A phenylalanine projecting from a helix is the most distinctive residue of this site on the phosphate ABC transporter substrate-binding protein from Zoogloeaceae. The starting design, a minibinder of 67 residues, reached it with three helices. All structures and outcomes described here were computed, and remain predictions untested by experiment.

Target sequence: MAIHIVTAEQGHLRQLQRDEAELLFLGRRTTAADGTPVILIDLPAGPIRDRFYLLLTGKNPQQTRAYWSRQVFTGRARPPLEAHSIEQAIEWLLQTPGTVAYLPASNGDARLRVLMRLQ

Starting binder sequence: QDEEDEDEEELEDLEGLSAEEQLYVYARLILRFLFAAAKGGGDSDGLRYALEWFMRRFMEAFERFAQ

Predicted structure:
Amino acid sequence: MAIHIVTAEQGHLRQLQRDEAELLFLGRRTTAADGTPVILIDLPAGPIRDRFYLLLTGKNPQQTRAYWSRQVFTGRARPPLEAHSIEQAIEWLLQTPGTVAYLPASNGDARLRVLMRLQ
Amino acid sequence: QDEEDEDEEELEDLEGLSAEEQLYVYARLILRFLFAAAKGGGDSDGLRYALEWFMRRFMEAFERFAQ
Repeated sequence: MAIHIVTAEQGHLRQLQRDEAELLFLGRRTTAADGTPVILIDLPAGPIRDRFYLLLTGKNPQQTRAYWSRQVFTGRARPPLEAHSIEQAIEWLLQTPGTVAYLPASNGDARLRVLMRLQ
Repeated sequence: QDEEDEDEEELEDLEGLSAEEQLYVYARLILRFLFAAAKGGGDSDGLRYALEWFMRRFMEAFERFAQ
């Protein structure tokens, strides 16, 4: 299953490097390398989210939950905003400037721009 | 501070816990942040965000336990 990191076609951000995306999705940065603020969207618990974090960060679901539980508990970072469905994630991408999410490549949408491809 | 250290240590072990054990951990964290928010301390948006985040993790653990 191929996964793409995406934003709105009209968005400012044109691309992401892998190390840049990893830092963002682990909450270690809140801006892209060009200084663009990024609002991250998470998909609901499930195989797509699990594969995304494994491919990008090398963490399995248990490691990912533990990592974010520690960040949330200490207040060091906030996790991505969790959409309740792929459809809601797409809606947020199109309605809110600066948002970035990940989707299966099969959910391609002409209104979205691919910033990075995983796998 | 001693209780924070114990909670933080348990979070380091979280990935080795069963779904039932994770329920108890998340339930305790939910109550901790709920009471902190009720006292009106500090960053209320941050406390509410943490509370909501742990509530979602609790529900995920419950679903795994109930299977």

Binder helices 1 and 2 surrounded that phenylalanine, Phe73. Helix 3 laid aromatic rings on and beside it and faced the target's Arg49, Arg65 and Glu82 with charged side chains. Each design mutated the incumbent, the best binder so far, and was compared with it.

Design 1, D7Y/L11F, replaced Asp7, which lay against target Phe73, and Leu11, which touched target Ser69, Arg70 and Phe73. Predicted binding was far weaker. No reliable complex emerged; two new rings may have crowded Phe73, though their effects could not be separated.

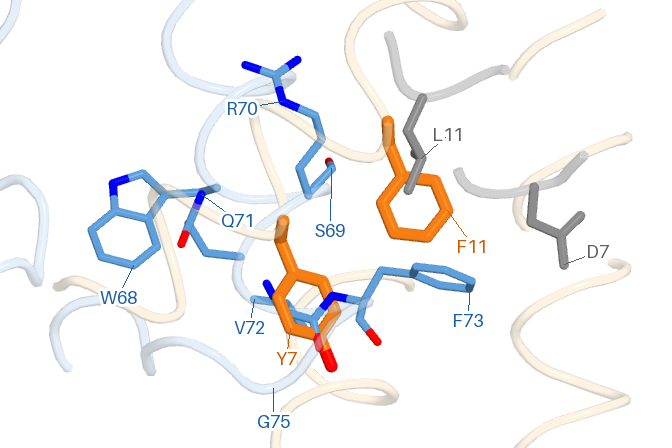
D7Y/L11F overlaid on the incumbent's pose near target Ser69, Arg70 and Phe73, with old side chains gray, new ones orange and target residues blue. Each close-up shows one of several predicted models, with close polar atoms joined by dashes; only those that persist from model to model count as bonds in the text.

Design 2, E15M/F54L, changed Glu15, next to target Gln62, and Phe54, which covered target Ser69, Val72 and Phe73. The pair was computed to be unfavorable. The binder's placement became uncertain, perhaps because leucine could not fill the space left by the ring.

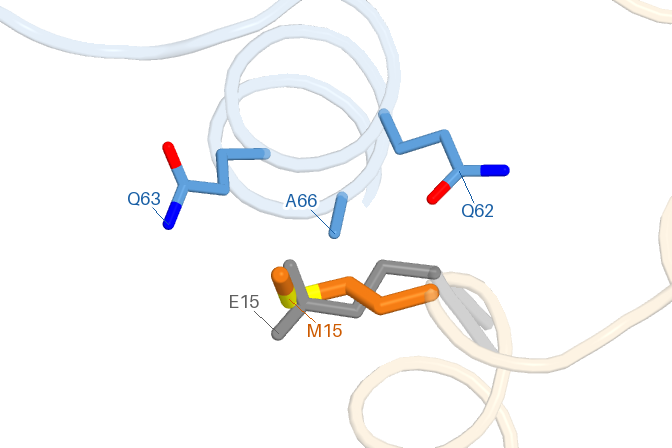
E15M beside target Gln62, Gln63 and Ala66.

Design 3, E15P/W53F, again altered the neighbor of target Gln62, along with Trp53, which spanned target Trp68, Ser69, Val72 and Pro79. It was predicted to bind more weakly and had no dependable pose. Proline can disrupt a helix and phenylalanine covers less surface than tryptophan, so either could have contributed.

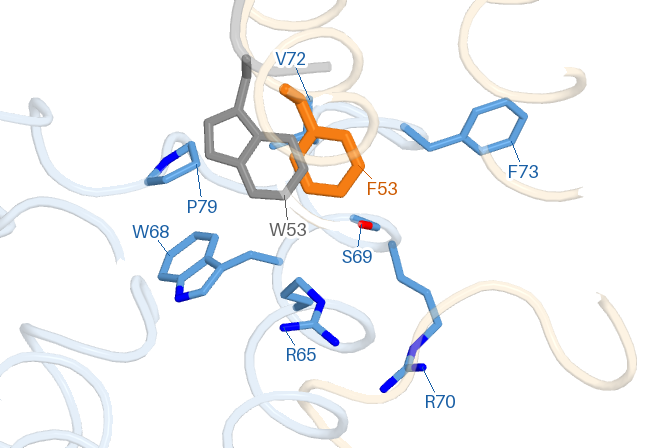
W53F overlaid on the incumbent's pose among target Trp68, Ser69, Val72 and Pro79.

Design 4, L11I, exchanged the leucine against target Ser69, Arg70 and Phe73 for its isomer. Predicted binding was stronger, and this design displaced the start as incumbent. Ile11 touched the same three residues, so the contacts alone did not explain the gain. Branching nearer the backbone may have given a closer fit.

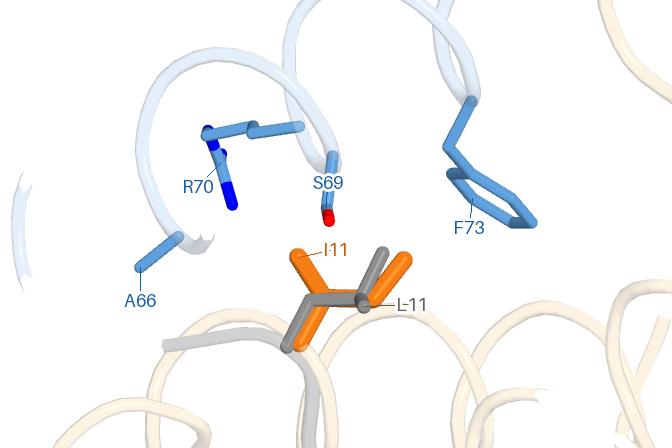
L11I with target Ala66, Ser69, Arg70 and Phe73.

Design 5, E12R/R56E, reversed two charges: Glu12 had grazed target Arg70, and Arg56 had formed a salt bridge with target Glu82. The combination was computed to be highly unfavorable. The binder could not be placed reliably, plausibly because each new side chain would face a charge of its own sign.

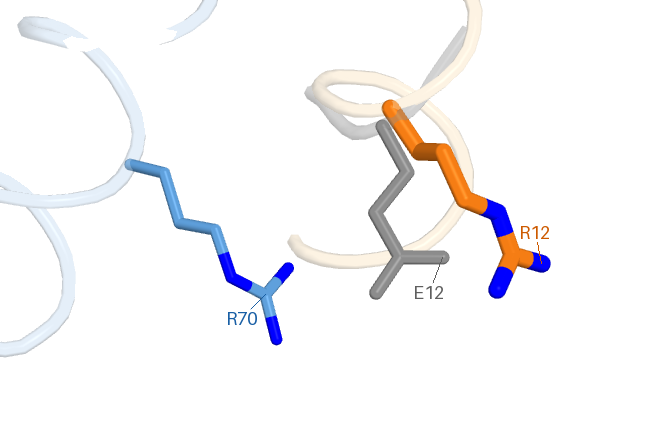
E12R overlaid on the incumbent's pose beside target Arg70.

In design 6, E12M/F33Y, the residues replaced were Glu12, at the fringe of target Arg70, and Phe33, resting on target Phe73. Predicted binding was about the same, and the incumbent stayed. Met12 settled against Arg70 and binder Glu15 gained a salt bridge to that arginine, but Tyr33 only skimmed target Val72 and Phe73. The changes may have canceled or may each have mattered little.

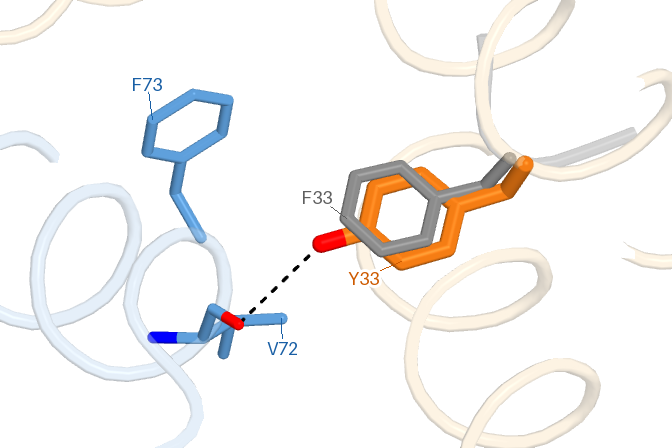
F33Y next to target Val72 and Phe73.

Design 7, I11E, put a carboxylate where isoleucine had met target Ser69, Arg70 and Phe73. It was predicted to bind far more weakly, and no trustworthy pose was found. The cost of stripping water from a charge beside the phenyl ring probably outweighed any attraction to Arg70.

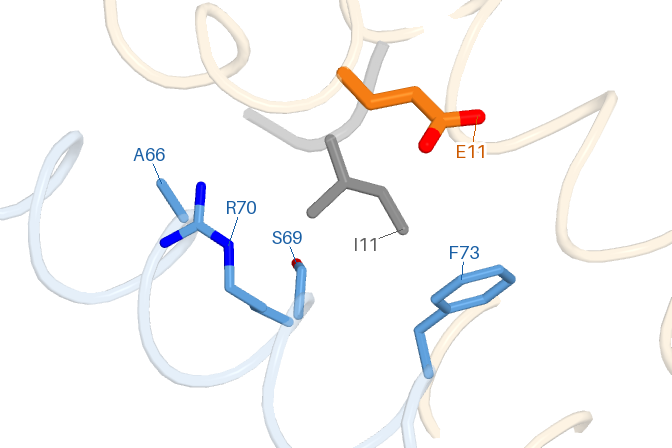
I11E among target Ala66, Ser69, Arg70 and Phe73.

Design 8, L29P, replaced a helix 2 leucine that leaned on target Phe73. The mutation was computed to be unfavorable. Pro29 still touched the ring, but binder Tyr26 lost its hydrogen bond to target Ser69, and binder Leu14 and Arg57 replaced Arg64 against target Arg65. Proline, which lacks a backbone amide hydrogen, probably distorted the helix and shifted the interface.

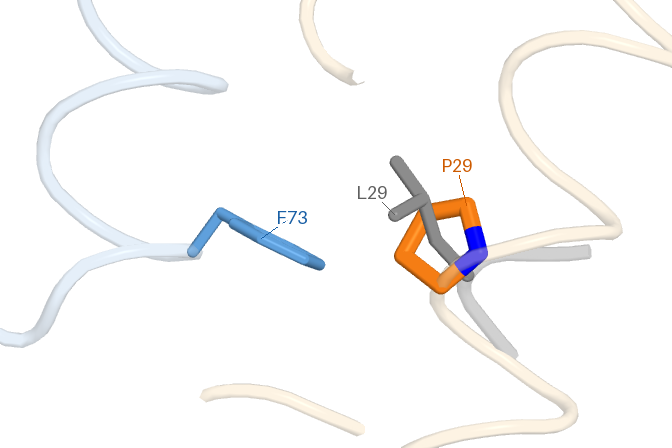
L29P beside target Phe73.

Design 9, E4F/E60Q, removed two acids. Glu4 had touched target Phe73, while Glu60 had rested on target Ala45 and paired with target Arg49, close to the like charge of Glu82. Predicted binding was much weaker. With the pose unresolved, loss of the salt bridge was a reasonable suspect, but so was the added ring.

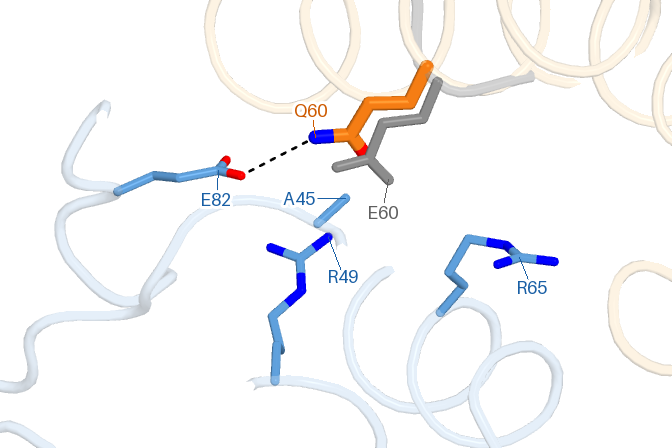
E60Q with target Ala45, Arg49, Arg65 and Glu82.

Design 10 carried F33Y alone, adding a hydroxyl to a ring that contacted target Phe73. Predicted binding was essentially unchanged, and the mutation was not kept. Tyr33 again just brushed target Val72 and Phe73, while binder Arg57 gained contact with target Arg65. Close packing at position 33 therefore seemed dispensable, and E12M in design 6 had probably been near neutral too.

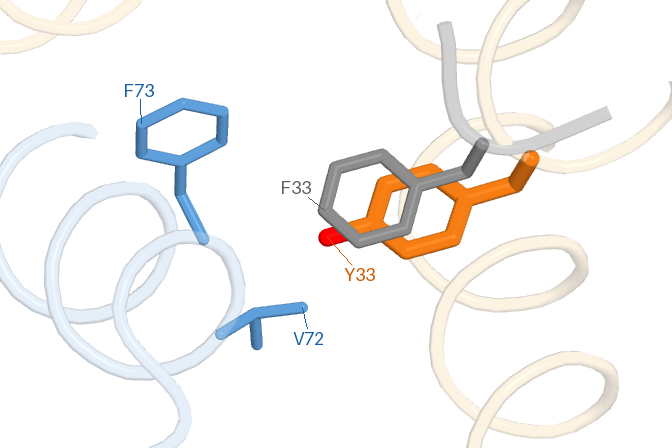
F33Y with target Val72 and Phe73.

Design 11, E8L/A61V, changed Glu8, by then only in glancing contact with target Phe73, and Ala61, which had no consistent partner. It was predicted to bind more tightly and became the incumbent. Leu8 packed against Phe73 and Val61 against target Arg65. That arginine also gained a hydrogen bond from binder Gln22 and contacts with Tyr26 and Arg57, while binder Arg64 stopped packing against it, as did Arg56 against target Glu82. Added nonpolar contact likely helped, although neither mutation was tested alone.

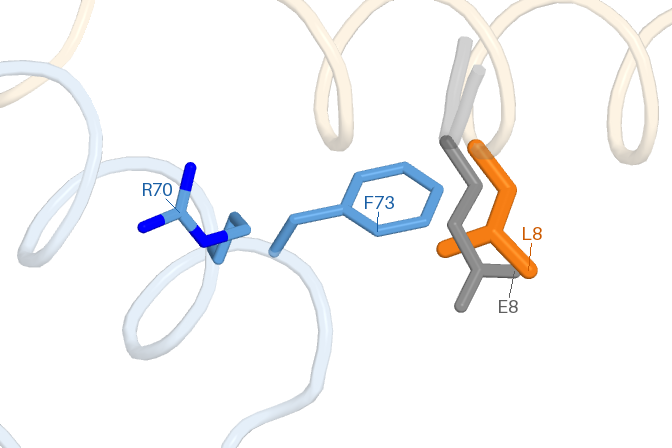
E8L near target Arg70 and Phe73.

Design 12, E12D, shortened the acid that scarcely reached target Arg70. The change was computed to be favorable and was carried forward. Asp12 formed a salt bridge with Arg70. Elsewhere, binder Glu4 regained target Phe73, Glu15 hydrogen-bonded to target Gln63, and Tyr49 reached target Val72. The shorter, less flexible side chain may have held its charge in a better position.

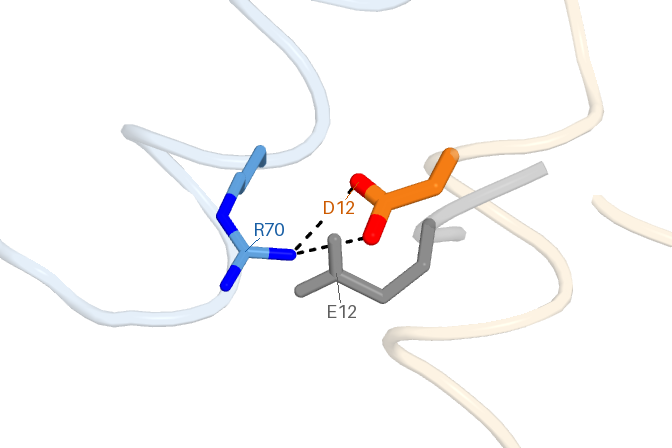
E12D beside target Arg70.

Design 13, I11Y/Y49D, replaced Ile11, seated against target Ser69, Arg70 and Phe73, and Tyr49, lying across target Val72, Arg78 and Pro79. Predicted binding was far weaker, with no well-defined complex. As in design 1, a ring may have been too bulky at position 11, and aspartate would also have given up the broad surface of Tyr49.

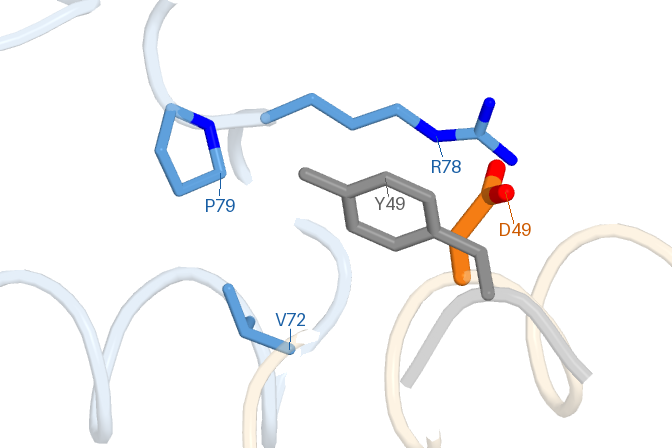
Y49D overlaid on the incumbent's pose near target Val72, Arg78 and Pro79.

Design 14, E4R/E60D, altered Glu4, on target Phe73, and Glu60, which now bridged target Arg49 and Arg65 while touching Ala45. It was predicted to bind much more weakly. Arg4 still met Phe73 and Asp60 kept Arg49, but the shorter acid lost Arg65 and Ala45 and sat near target Glu82. Binder Tyr49 also left target Val72. Glutamate's reach may have mattered at position 60, though the charge reversal at position 4 could have shared the blame.

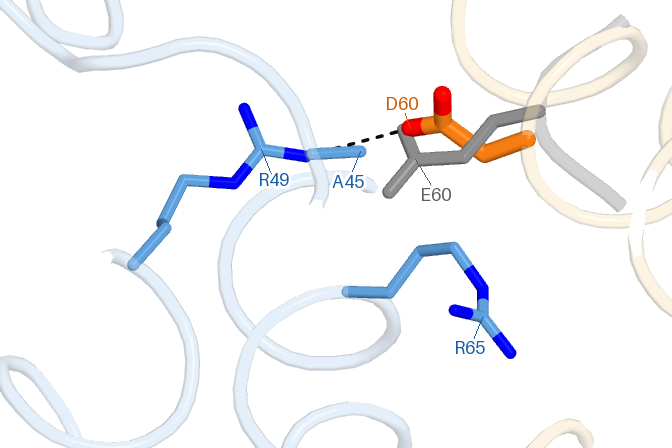
E60D with target Ala45, Arg49 and Arg65.

Design 15, Y26F, removed the hydroxyl from a tyrosine that lay against target Arg65 and hydrogen-bonded to target Ser69. The mutation was computed to be unfavorable. Phe26 preserved the Arg65 contact without the hydrogen bond, which suggested that this bond, also lost in design 8, helped hold the interface together.

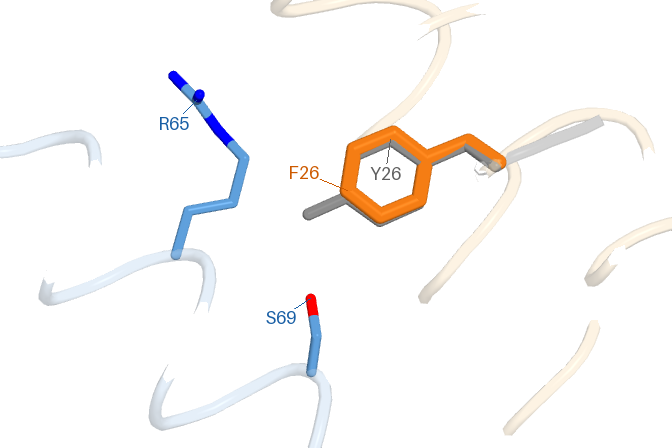
Y26F beside target Arg65 and Ser69.

Design 16, E4Q/L29G, changed two residues that both bordered target Phe73. Predicted binding was much weaker, and the binder found no convincing position. Glycine would remove the leucine's packing and loosen helix 2, a likely cause, although a contribution from Gln4 could not be excluded.

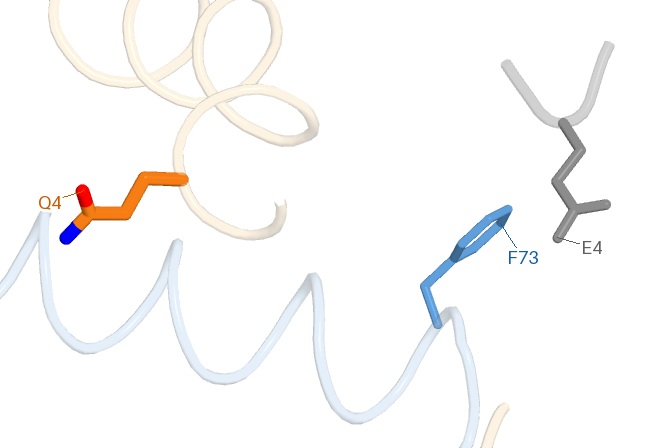
E4Q overlaid on the incumbent's pose next to target Phe73.

Design 17, Y49W/R64W, put tryptophans in place of Tyr49, on target Val72, Arg78 and Pro79, and Arg64, near the like charge of target Arg65. The pair was computed to be roughly neutral, leaving the incumbent in place. Trp49 retained Arg78 and Pro79 but not Val72, and Trp64 met target Gln62. Binder Glu15 lost its hydrogen bond to target Gln63, and Glu60 approached target Glu82. These costs may have offset the relief from repulsion.

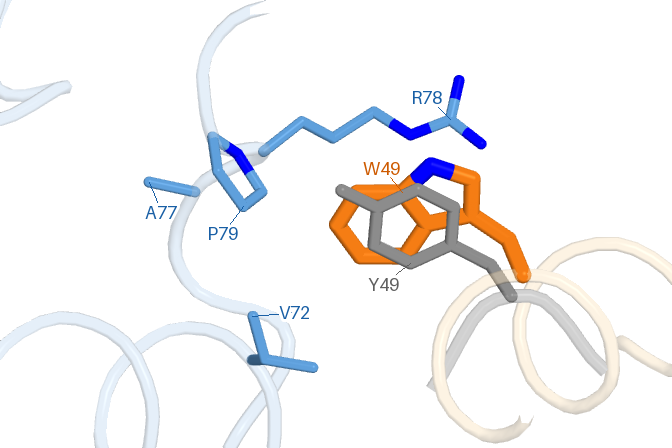
Y49W among target Val72, Ala77, Arg78 and Pro79.

Design 18, D7I/R64E, replaced Asp7, against target Phe73, and Arg64, still close to target Arg65. It was predicted to bind more tightly and became the incumbent. Ile7 lay on Phe73, and Glu64 formed a salt bridge with Arg65. Binder Tyr49 traded target Val72 for a hydrogen bond to the backbone of Pro79, while Glu15 lost its bond to target Gln63 and Glu60 neared target Glu82. A nonpolar neighbor for the ring and attraction in place of repulsion were both plausible sources of the gain.

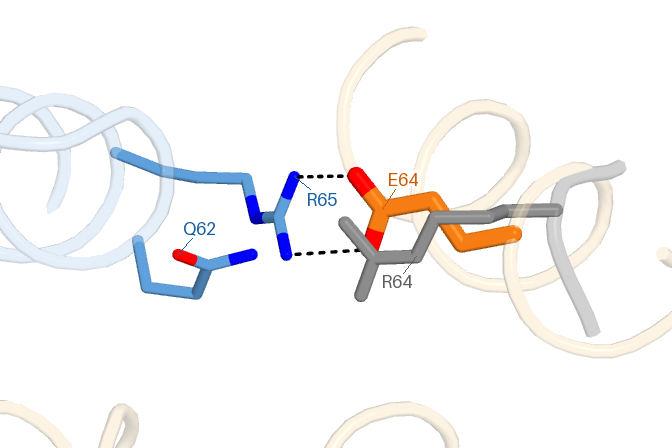
R64E near target Gln62 and Arg65.

Design 18 was the best overall. It carried D7I/E8L/L11I/E12D/A61V/R64E, its interface was modelled with confidence, and its predicted binding was far stronger than that of the start.

Final binder sequence: QDEEDEILEEIDDLEGLSAEEQLYVYARLILRFLFAAAKGGGDSDGLRYALEWFMRRFMEVFEEFAQ

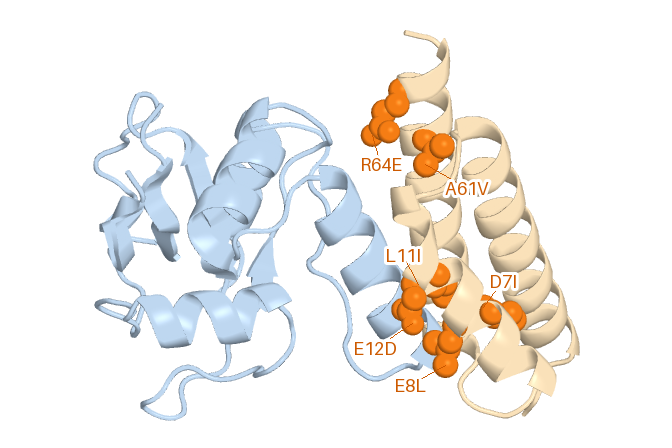
The final complex, with the target pale blue, the binder pale orange and side chains that differ from the start as orange spheres.

The predictions favored a binder that enclosed target Phe73 in nonpolar side chains, with aliphatic residues at positions 7, 8, 11 and 29 and isoleucine preferred to leucine at 11. Alongside, they favored keeping the aromatic residues at binder positions 49, 53 and 54 over the target surface from Trp68 to Pro79, and the hydroxyl of Tyr26 for target Ser69. The target's arginines were best met by acids of suitable length: Asp12 for Arg70, Glu60 for Arg49 and Arg65, and Glu64 for Arg65, with Val61 packed next to it. Binder position 33 accepted either phenylalanine or tyrosine.

The clearest things to avoid, each computed as a single binder mutation, were glutamate at position 11, proline at 29 and loss of the hydroxyl at 26. Less directly, because the mutations came in pairs, the predictions also disfavored rings at position 11, smaller side chains at 29, 49, 53 or 54, a shortened or neutralized Glu60, and like charges facing target Arg70 and Glu82.